Client: The target is an Hpt domain-containing protein from Rhabdonatronobacter sediminivivens.

Target sequence: METSGNHSDEPGFCRESLEEFVSVMGEARASEWLDALAERLSSAFEDRNGDPSEIRNMAHSTVSRAGTLGFMELANRCAKLEQAITRRRNYVEELEDVRDEARRVMNVLSRLRVDLKREMRPDDD

Starting nanobody, numbered sequentially rather than by an antibody scheme: DVQLQASGGGSVQAGGSLRLSCVASQNIDTALQAGWYRQVPGSQRERVALIVDDYADYAGSVEGRFTISRDNAKNSIYLQMNNLKPEDSAVYYCRAVGNGHYWGQGTQVTVSS

Predicted complex (target, then binder):
Amino acid sequence: METSGNHSDEPGFCRESLEEFVSVMGEARASEWLDALAERLSSAFEDRNGDPSEIRNMAHSTVSRAGTLGFMELANRCAKLEQAITRRRNYVEELEDVRDEARRVMNVLSRLRVDLKREMRPDDD
Amino acid sequence: DVQLQASGGGSVQAGGSLRLSCVASQNIDTALQAGWYRQVPGSQRERVALIVDDYADYAGSVEGRFTISRDNAKNSIYLQMNNLKPEDSAVYYCRAVGNGHYWGQGTQVTVSS
């Protein structure tokens, strides 16, 4: 058993945080937030505009949403990217780190969205 | 790094009220999720109240009596506790979620019958 003791299949992901989020928001709204994160990451990953302030703003807004949904490594990498841009430093490495983690998160998101959709079957009470 | 400082605990008689405060050392306006938890000796820490964006959720044992709120301008999270009962006695911890999980040091609440 690893010393972190968290989730065996997804490093940098805290399932307990996602479960807390779902308990507050309900499955339907949680699905909407997961969809929105996936859309954000797909657009940010493919559409590298050259404007550092837009990249910084995108990184900033992704920190809290990713962290809230349990994607702590993505949130950390976005925070580092935001910091590098704010300090007017070269941020190529931080951007690639975010892109790498975003790809891993997209795989997790596809599984979670399927799971939540199955829980919302029409014959529920 | 964000550090959280919890305060407002103390001793009150059953039926009384307390307001807990949790002040962040830095701006927390990017934290969408914050909460209050409590721990009684010999038990696991339990969630008391959670706020996500503009939604709040409460443990059944405190619903209708406790209110969580947030004031980003003051970098603060609050728990208003009304109609306190002896079973509410615990150490109360605040938590905020951002690029990490940030916890306050705890504040003791003691409710006497």
């Amino acid at each position: 058993m690893e010393t972190s003791g968290n989730h065996s299949d997804e490093p940098g992901f805290c399932r307990e945080s996602l479960e807390e989020f779902v308990s507050v928001m309900g499955e339907a709204r949680a699905s909407e937030w997961l969809d929105a994160l996936a859309e954000r990451l797909s657009s940010a990953f493919e559409d590298r505009n050259g404007d550092p302030s837009e990249i910084r703003n995108m990184a900033h807004s992704t920190v809290s949403r990713a962290g809230t949904l349990g994607f702590m490594e993505l949130a950390n990498r976005c925070a580092k990217l935001e910091q590098a841009i704010t300090r007017r430093r070269n941020y190529v490495e931080e951007l690639e780190d975010v892109r790498d983690e975003a790809r891993r998160v997209m795989n997790v998101l596809s599984r979670l969205r399927v799971d939540l959709k199955r829980e919302m079957r029409p014959d529920d009470d | 790094d964000v550090q959280l400082q919890a305060s407002g605990g103390g001793s009150v008689q059953a039926g009384g009220s307390l307001r807990l405060s949790c002040v962040a050392s830095q701006n927390i306006d990017t934290a969408l999720q914050a909460g209050w938890y409590r721990q009684v000796p010999g038990s696991q820490r339990e969630r008391v109240a959670l706020i996500v964006d503009d939604y709040a959720d409460y443990a059944g044992s405190v619903e209708g009596r406790f209110t969580i709120s947030r004031d980003n301008a003051k970098n603060s999270i609050y728990l208003q506790m009304n109609n306190l009962k002896p079973e509410d006695s615990a150490v109360y911890y605040c938590r905020a979620v951002g690029n990490g999980h940030y916890w306050g040091q705890g504040t003791q609440v003691t409710v006497s019958s």

Consultant: The structures and binding effects are predictions, not measurements, and may be mistaken.

Client: Does the G98Y variant still hold onto the target as well as the starting nanobody?

Consultant: Yes, it is predicted to hold on better, and it becomes the baseline. In the binder's CDR3 loop, G98 only grazes target G67, M72 and A75. Tyrosine packs against target V63, so the gain probably comes from covering a hydrophobic spot that glycine, with no side chain, cannot reach.

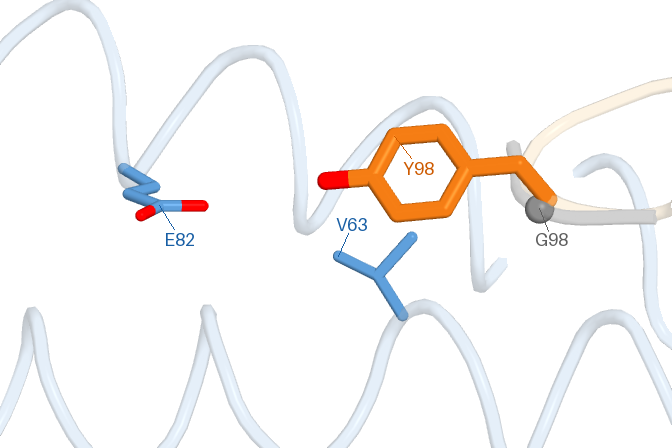
G98Y beside target V63 and E82, with the old residue gray, the new one orange and target residues blue. Throughout, dashed lines are the polar contacts of just the one model drawn; some don't hold up in repeat predictions, and the text doesn't count them.

Client: Will the target be bound less tightly after L32F, R95S and N99V?

Consultant: Yes, far less tightly in the prediction. In CDR3, serine loses R95's salt bridge to target E20, and V99 stays against target A75 and N76 but loses the hydrogen bond to N76. In CDR1, F32 keeps target W33 and S64 but drops R65. Binder H101 also lets go of target S17 and M72. The salt bridge is a likely cost, though it is not isolated here.

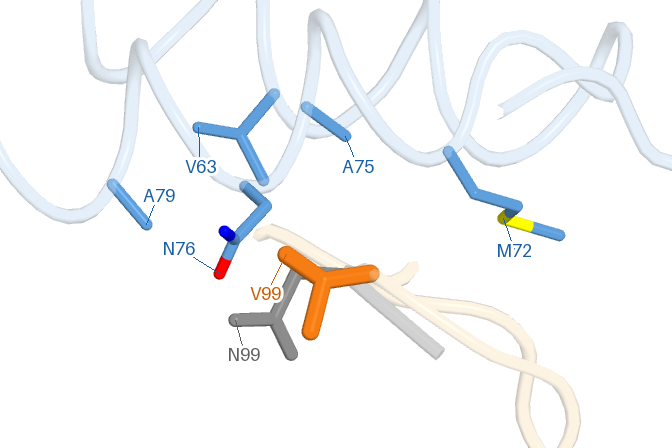
N99V among target V63, M72, A75, N76 and A79.

Client: With V52T, V97I and Y98L, does the binder become less sticky toward the target?

Consultant: Yes, it is predicted to be much less sticky, and no reliable bound arrangement emerges. In the baseline, CDR2's V52 sits against target F21, V24 and M25, while in CDR3, V97 skims the surface and Y98 meets target V63. Threonine's hydroxyl may suit the greasy patch around V52 poorly, but there are no new contacts to confirm that.

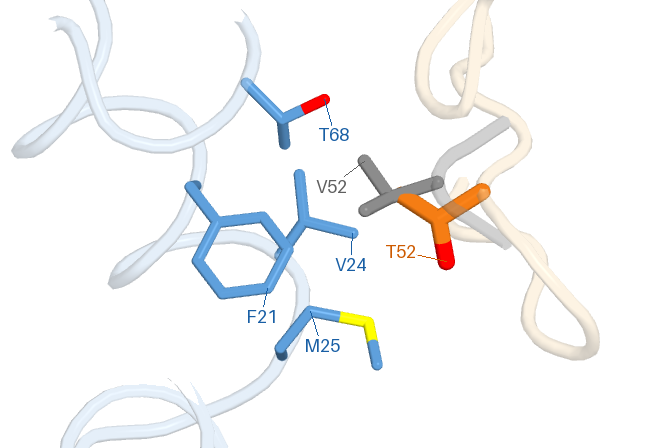
V52T with target F21, V24, M25 and T68.

Client: Does the variant with L32I and N99T hold on as well as the baseline?

Consultant: Yes, and its computed hold is even better, so both substitutions join G98Y in the baseline. T99 still packs against target A75 and N76, now hydrogen bonding to N76 through its backbone. I32 keeps only target S64, giving up W33 and R65, but its neighbors gain: binder D29 hydrogen bonds to target S64, binder A31 meets target W33, and binder Q33 packs against target E20. A better-seated CDR1 may outweigh the packing lost at binder D53 and H101.

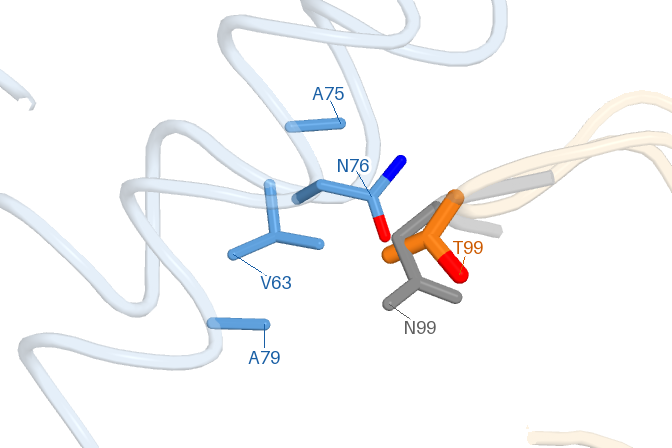
N99T near target V63, A75, N76 and A79.

Client: Will binding be less tight after V52A and D57Q?

Consultant: Yes, far less tight, as modelled. V52 fills a patch of target F21, V24, M25 and W33, whereas alanine merely brushes target S64. Position 57, also in CDR2, trades packing against target S23 and V24 for a hydrogen bond to target R29. The binder shifts and loses the contacts made by its D29 and A31, suggesting that this part of CDR2 helps set the whole orientation.

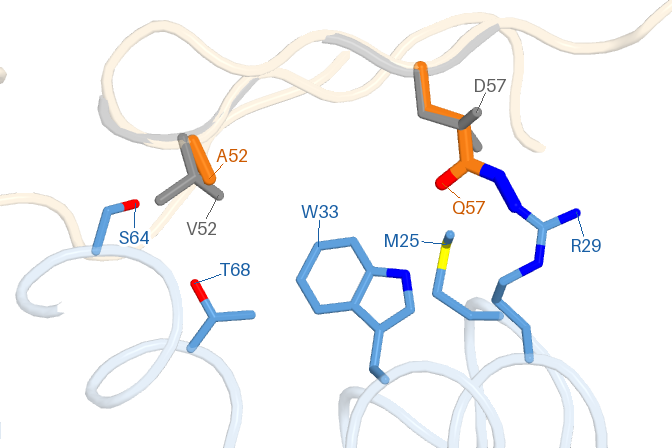
V52A and D57Q with target M25, R29, W33, S64 and T68, the old binder laid onto the new pose.

Client: Do Y55E, Y98W and T99L make the binder less sticky?

Consultant: Yes, predicted stickiness falls sharply. In CDR2, Y55 lies against target M25 and R29 and hydrogen bonds to that arginine. Glutamate keeps only M25, forming no salt bridge despite its charge. W98 makes just glancing contact around target V63. L99 adds target A79, but binder D29 and A31 lose their partners, and new packing elsewhere in CDR1 apparently does not compensate.

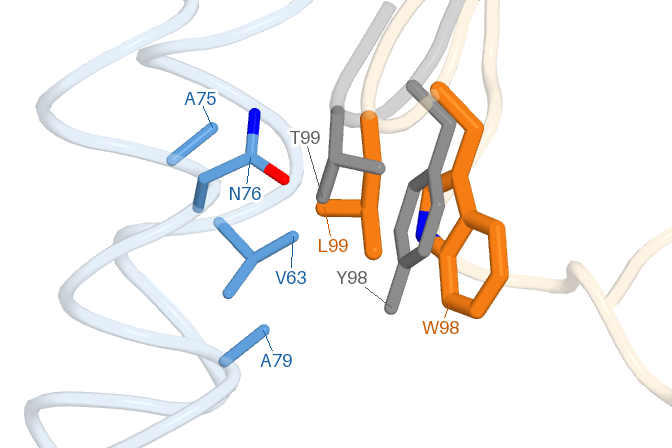
T99L and Y98W beside target V63, A75, N76 and A79.

Client: Does the variant with Y55T and G100E keep its hold?

Consultant: No, it is expected to hold on less well. T55 rests against target V24 and M25 but loses both the packing and the hydrogen bond with target R29, plausibly because it is too short. In CDR3, E100 only skims target M72, as glycine does, so its charge finds no partner. The CDR1 contacts also rearrange.

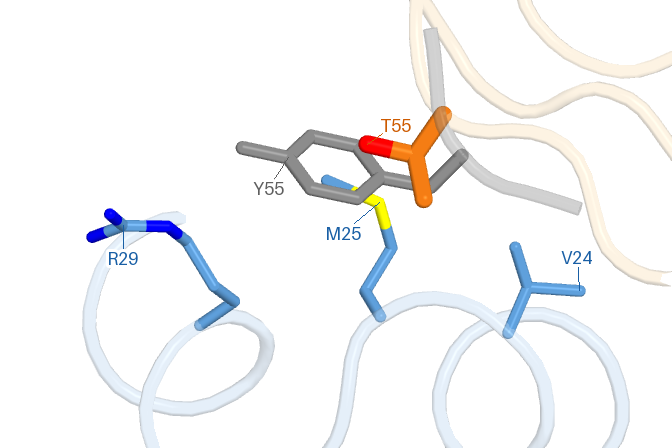
Y55T with target V24, M25 and R29.

Client: Will the target be bound less tightly after Q33P, Y98L and T99N?

Consultant: Yes, much less tightly by prediction. Binder Q33 hydrogen bonds to target E20 and the backbone of F21, and its own backbone bonds to target T68. Proline, which lacks a backbone NH and restricts loop shape, retains only packing against T68. L98 hardly reaches target V63, while N99 still engages target A75 and N76. The lost bonds at binder position 33 are a reasonable suspect.

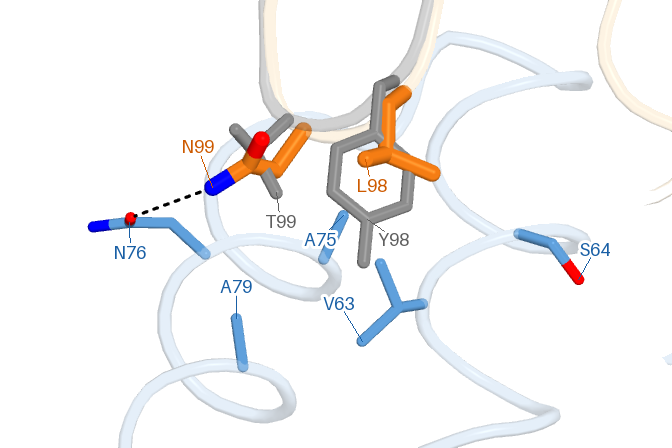
T99N and Y98L near target V63, S64, A75, N76 and A79.

Client: With V97S and Y98L, does the binder become less sticky?

Consultant: No, it is predicted to be about equally sticky, and the baseline stays. Leucine maintains the packing against target V63, so a ring seems dispensable there. Serine gives up V97's packing against target M72. Binder Q33 swaps its hydrogen bonds with target E20 and F21 for ones to the backbone of target S17 and T68.

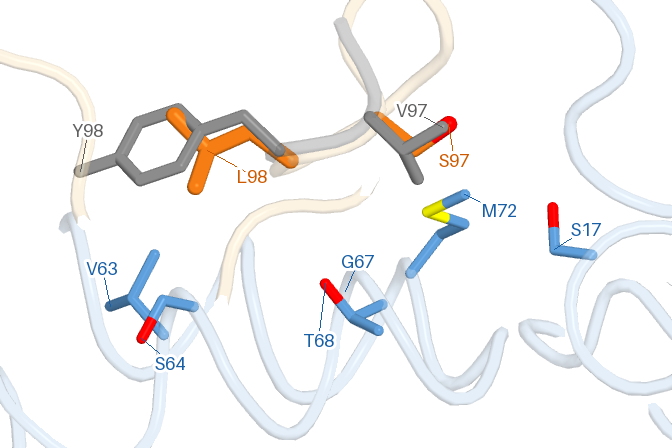
Y98L and V97S among target S17, V63, S64, G67, T68 and M72.

Client: Does the variant with L50R, R95G and G100W hold on as well as before?

Consultant: No, its computed hold is far weaker, with no dependable placement on the target. In the baseline, CDR2's L50 packs against target E20 and V24, and R95 pairs with that same glutamate. Glycine cannot make this salt bridge, and an arginine at 50 evidently does not rescue the combination. Tryptophan may also crowd CDR3.

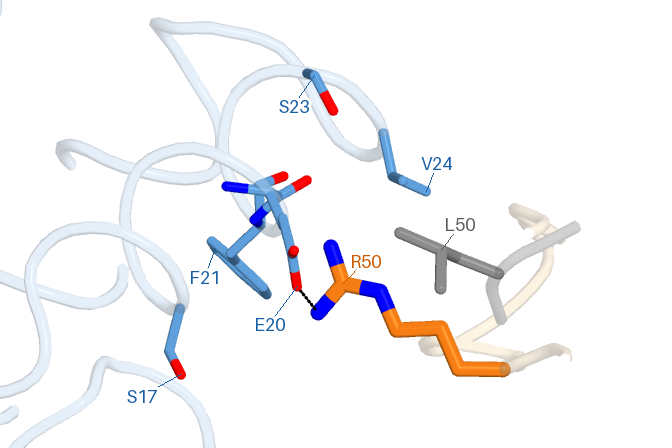
L50R with target S17, E20, F21, S23 and V24.

Client: Will binding be less tight after V52A, Y55V and A56S?

Consultant: Yes, the prediction is for looser binding. A52 still meets target F21, V24 and M25 but no longer reaches W33. V55 contacts target V24 and M25 while losing R29, and S56 has no lasting contact where alanine grazes target V24. Binder I32 gains packing as its neighbors D29 and A31 disengage. Shorter CDR2 side chains probably leave this surface less well covered.

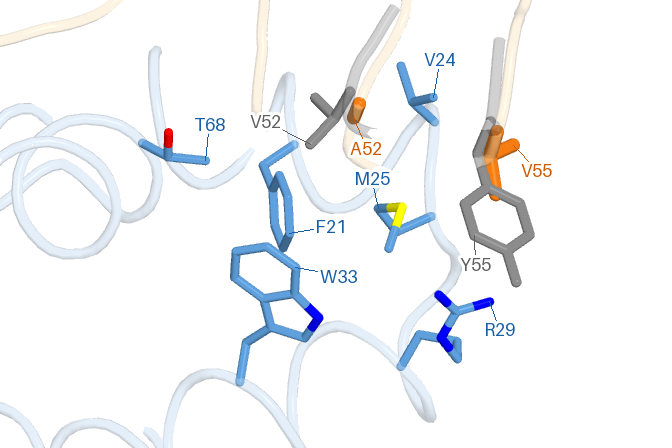
V52A and Y55V beside target F21, V24, M25, R29, W33 and T68.

Client: Is the binder less sticky with L50I and I51V?

Consultant: Yes, far less sticky as computed, and its position on the target becomes uncertain. L50 lies against target E20 and V24, while I51 has no steady partner. Isoleucine branches closer to the backbone than leucine and might fit poorly, or V51 might alter the support for CDR2. The contacts do not explain so large a loss.

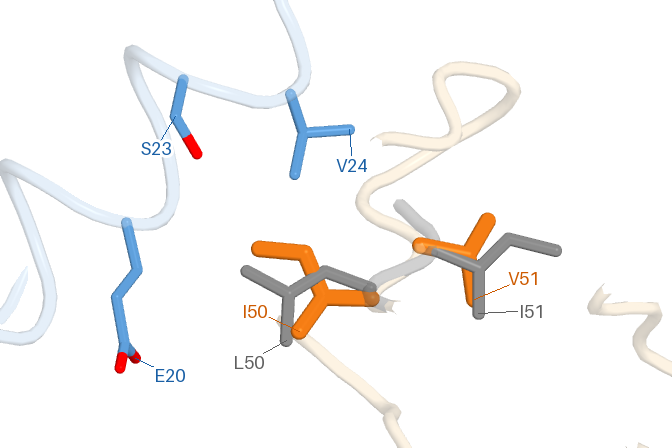
L50I and I51V laid onto the earlier design's pose, near target E20, S23 and V24.

Client: Does the T30D variant still hold onto the target as well?

Consultant: No, it is predicted to hold on much less well, without a trustworthy bound structure. T30 in CDR1 has no stable target contact in the baseline, so no lost interaction accounts for this. Placing a second negative charge beside binder D29 could disturb the loop, but that is conjecture.

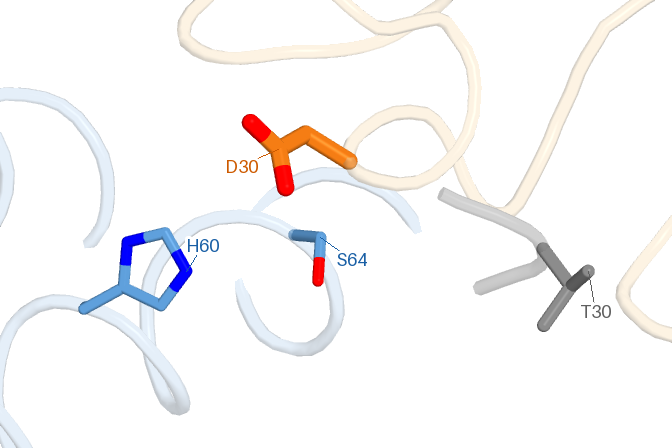
T30D laid onto the earlier design's pose, near target H60 and S64.

Client: Will the target be bound less tightly after G100T?

Consultant: Yes, far less tightly in the model. Both residues only brush target M72, yet CDR1 suffers: binder D29 loses target S64, and binder A31 loses target W33 and T68. Glycine may permit a CDR3 shape that seats the other loops, which would fit the poorer variants containing G100E and G100W.

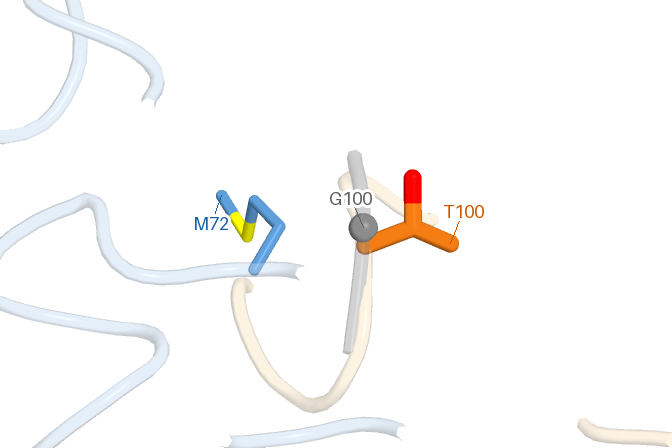
G100T next to target M72.

Client: With Y55S and T99S, does the binder become less sticky?

Consultant: Yes, it is expected to be much less sticky. S55 loses target R29 and scarcely reaches V24 and M25. S99 loses the firm packing against target A75 and N76 and the backbone hydrogen bond, hinting that threonine's methyl group helps position the loop. Binder D29 and A31 lose contacts too.

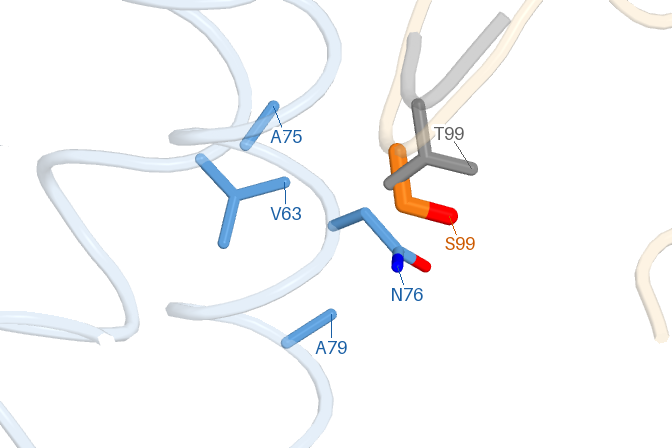
T99S with target V63, A75, N76 and A79.

Client: Does the variant with A31V and Q33L hold on as well as the baseline?

Consultant: No, its predicted hold is weaker. A31 packs against target W33 and bonds through its backbone to target T68, while valine does neither, perhaps because it is too bulky. L33 packs against target E20 and F21 but lacks Q33's hydrogen bonds. Binder D29 also loses target S64, and binder V52 loses target W33.

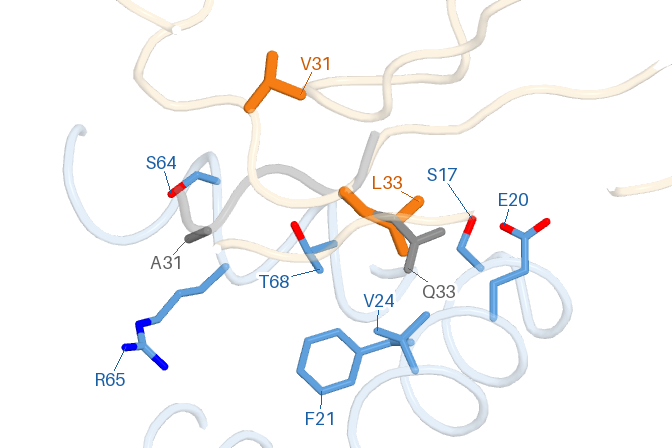
Q33L and A31V among target S17, E20, F21, V24, S64, R65 and T68.

Client: Will binding be less tight after Q33L, D53E and Y55F?

Consultant: No, it is predicted to be tighter, and all three enter the baseline. In CDR2, D53 has no steady contact, but the longer glutamate packs against target W33 and forms a salt bridge with target R65. F55 stays against target M25 and R29 without tyrosine's hydrogen bond, suggesting that the ring matters more than the hydroxyl. L33 packs against target E20 and F21 and this time keeps its backbone bond to target T68. That points toward A31V as the previous variant's problem, though neither variant isolates a substitution.

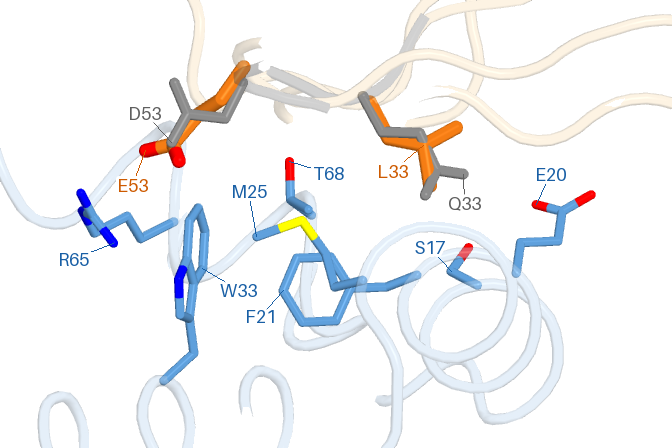
Q33L and D53E among target S17, E20, F21, M25, W33, R65 and T68.

Client: Do V52W, F55Y and R95H make the binder less sticky?

Consultant: Yes, computed stickiness drops steeply, and no convincing complex forms. Tryptophan probably overfills V52's site against target F21, V24, M25 and W33. Histidine, shorter and mostly uncharged, is unlikely to replace R95's salt bridge to target E20. F55Y restores a residue present in earlier baselines, so it is the least suspicious.

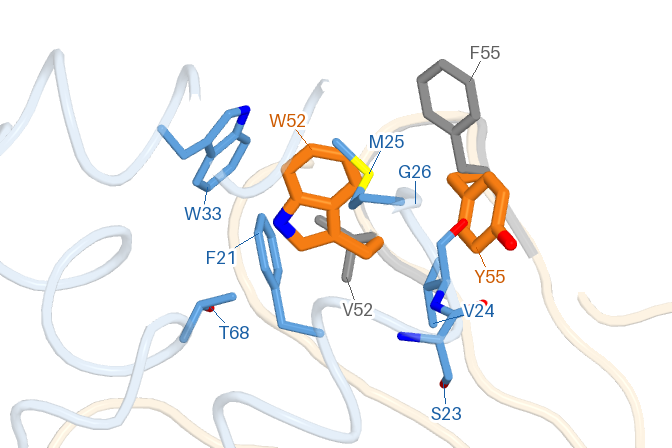
V52W and F55Y laid onto the earlier design's pose, with target residues including F21, V24, M25 and W33.

Client: Does the variant with L50Y, F55L and T99S keep its hold?

Consultant: No, it is modelled as holding on far less well. Y50 preserves the contacts with target E20 and V24, but L55 keeps only target M25 and loses R29. S99 again loses the packing against target A75 and N76 and its backbone bond, and binder D29 and A31 give up contacts. The losses at 55 and 99 echo earlier variants and may both contribute.

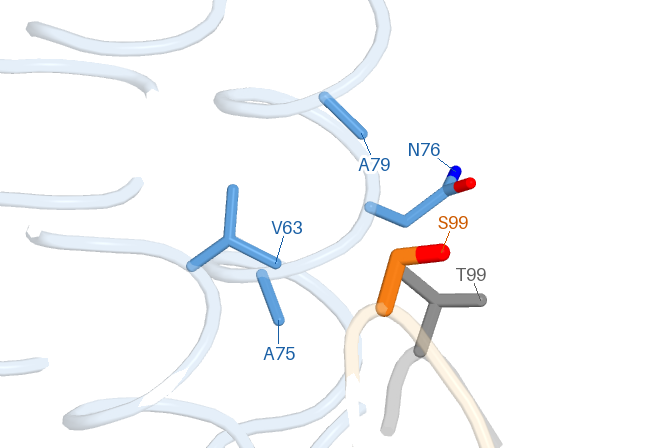
T99S beside target V63, A75, N76 and A79.

Client: Which design comes out best overall?

Consultant: The one carrying L32I, Q33L, D53E, Y55F, G98Y and N99T. It is predicted to bind far better than the starting nanobody, with a confidently modelled interface.

Its sequence is: DVQLQASGGGSVQAGGSLRLSCVASQNIDTAILAGWYRQVPGSQRERVALIVEDFADYAGSVEGRFTISRDNAKNSIYLQMNNLKPEDSAVYYCRAVYTGHYWGQGTQVTVSS

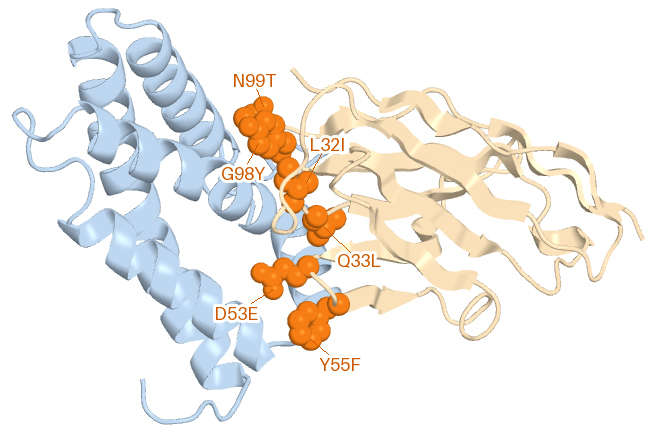
The final complex, with the target pale blue, the binder pale orange and side chains that differ from the start as orange spheres.

Client: What does this target want from a binder?

Consultant: The predictions favor hydrophobic cover across target F21, V24, M25 and W33, supplied by a small A31, leucines at 33 and 50, a medium-sized V52 and an aromatic ring at 55 that also reaches target R29. Around that patch, they favor polar partners with enough reach: binder R95 and framework Y37 for target E20, binder E53 for target R65, and binder D29 for target S64, where binder I32 also packs. In CDR3, they favor tyrosine or possibly leucine at 98 against target V63, threonine at 99 against target A75 and N76, and glycine at 100.

The clearest substitutions to avoid are T30D and G100T, each very costly to predicted binding on its own despite little direct contact at those positions. The predictions also disfavor replacing R95 or L50, shrinking or enlarging V52, removing the ring at 55, and placing proline at 33 or serine at 99, although those lessons all rest on variants with several substitutions.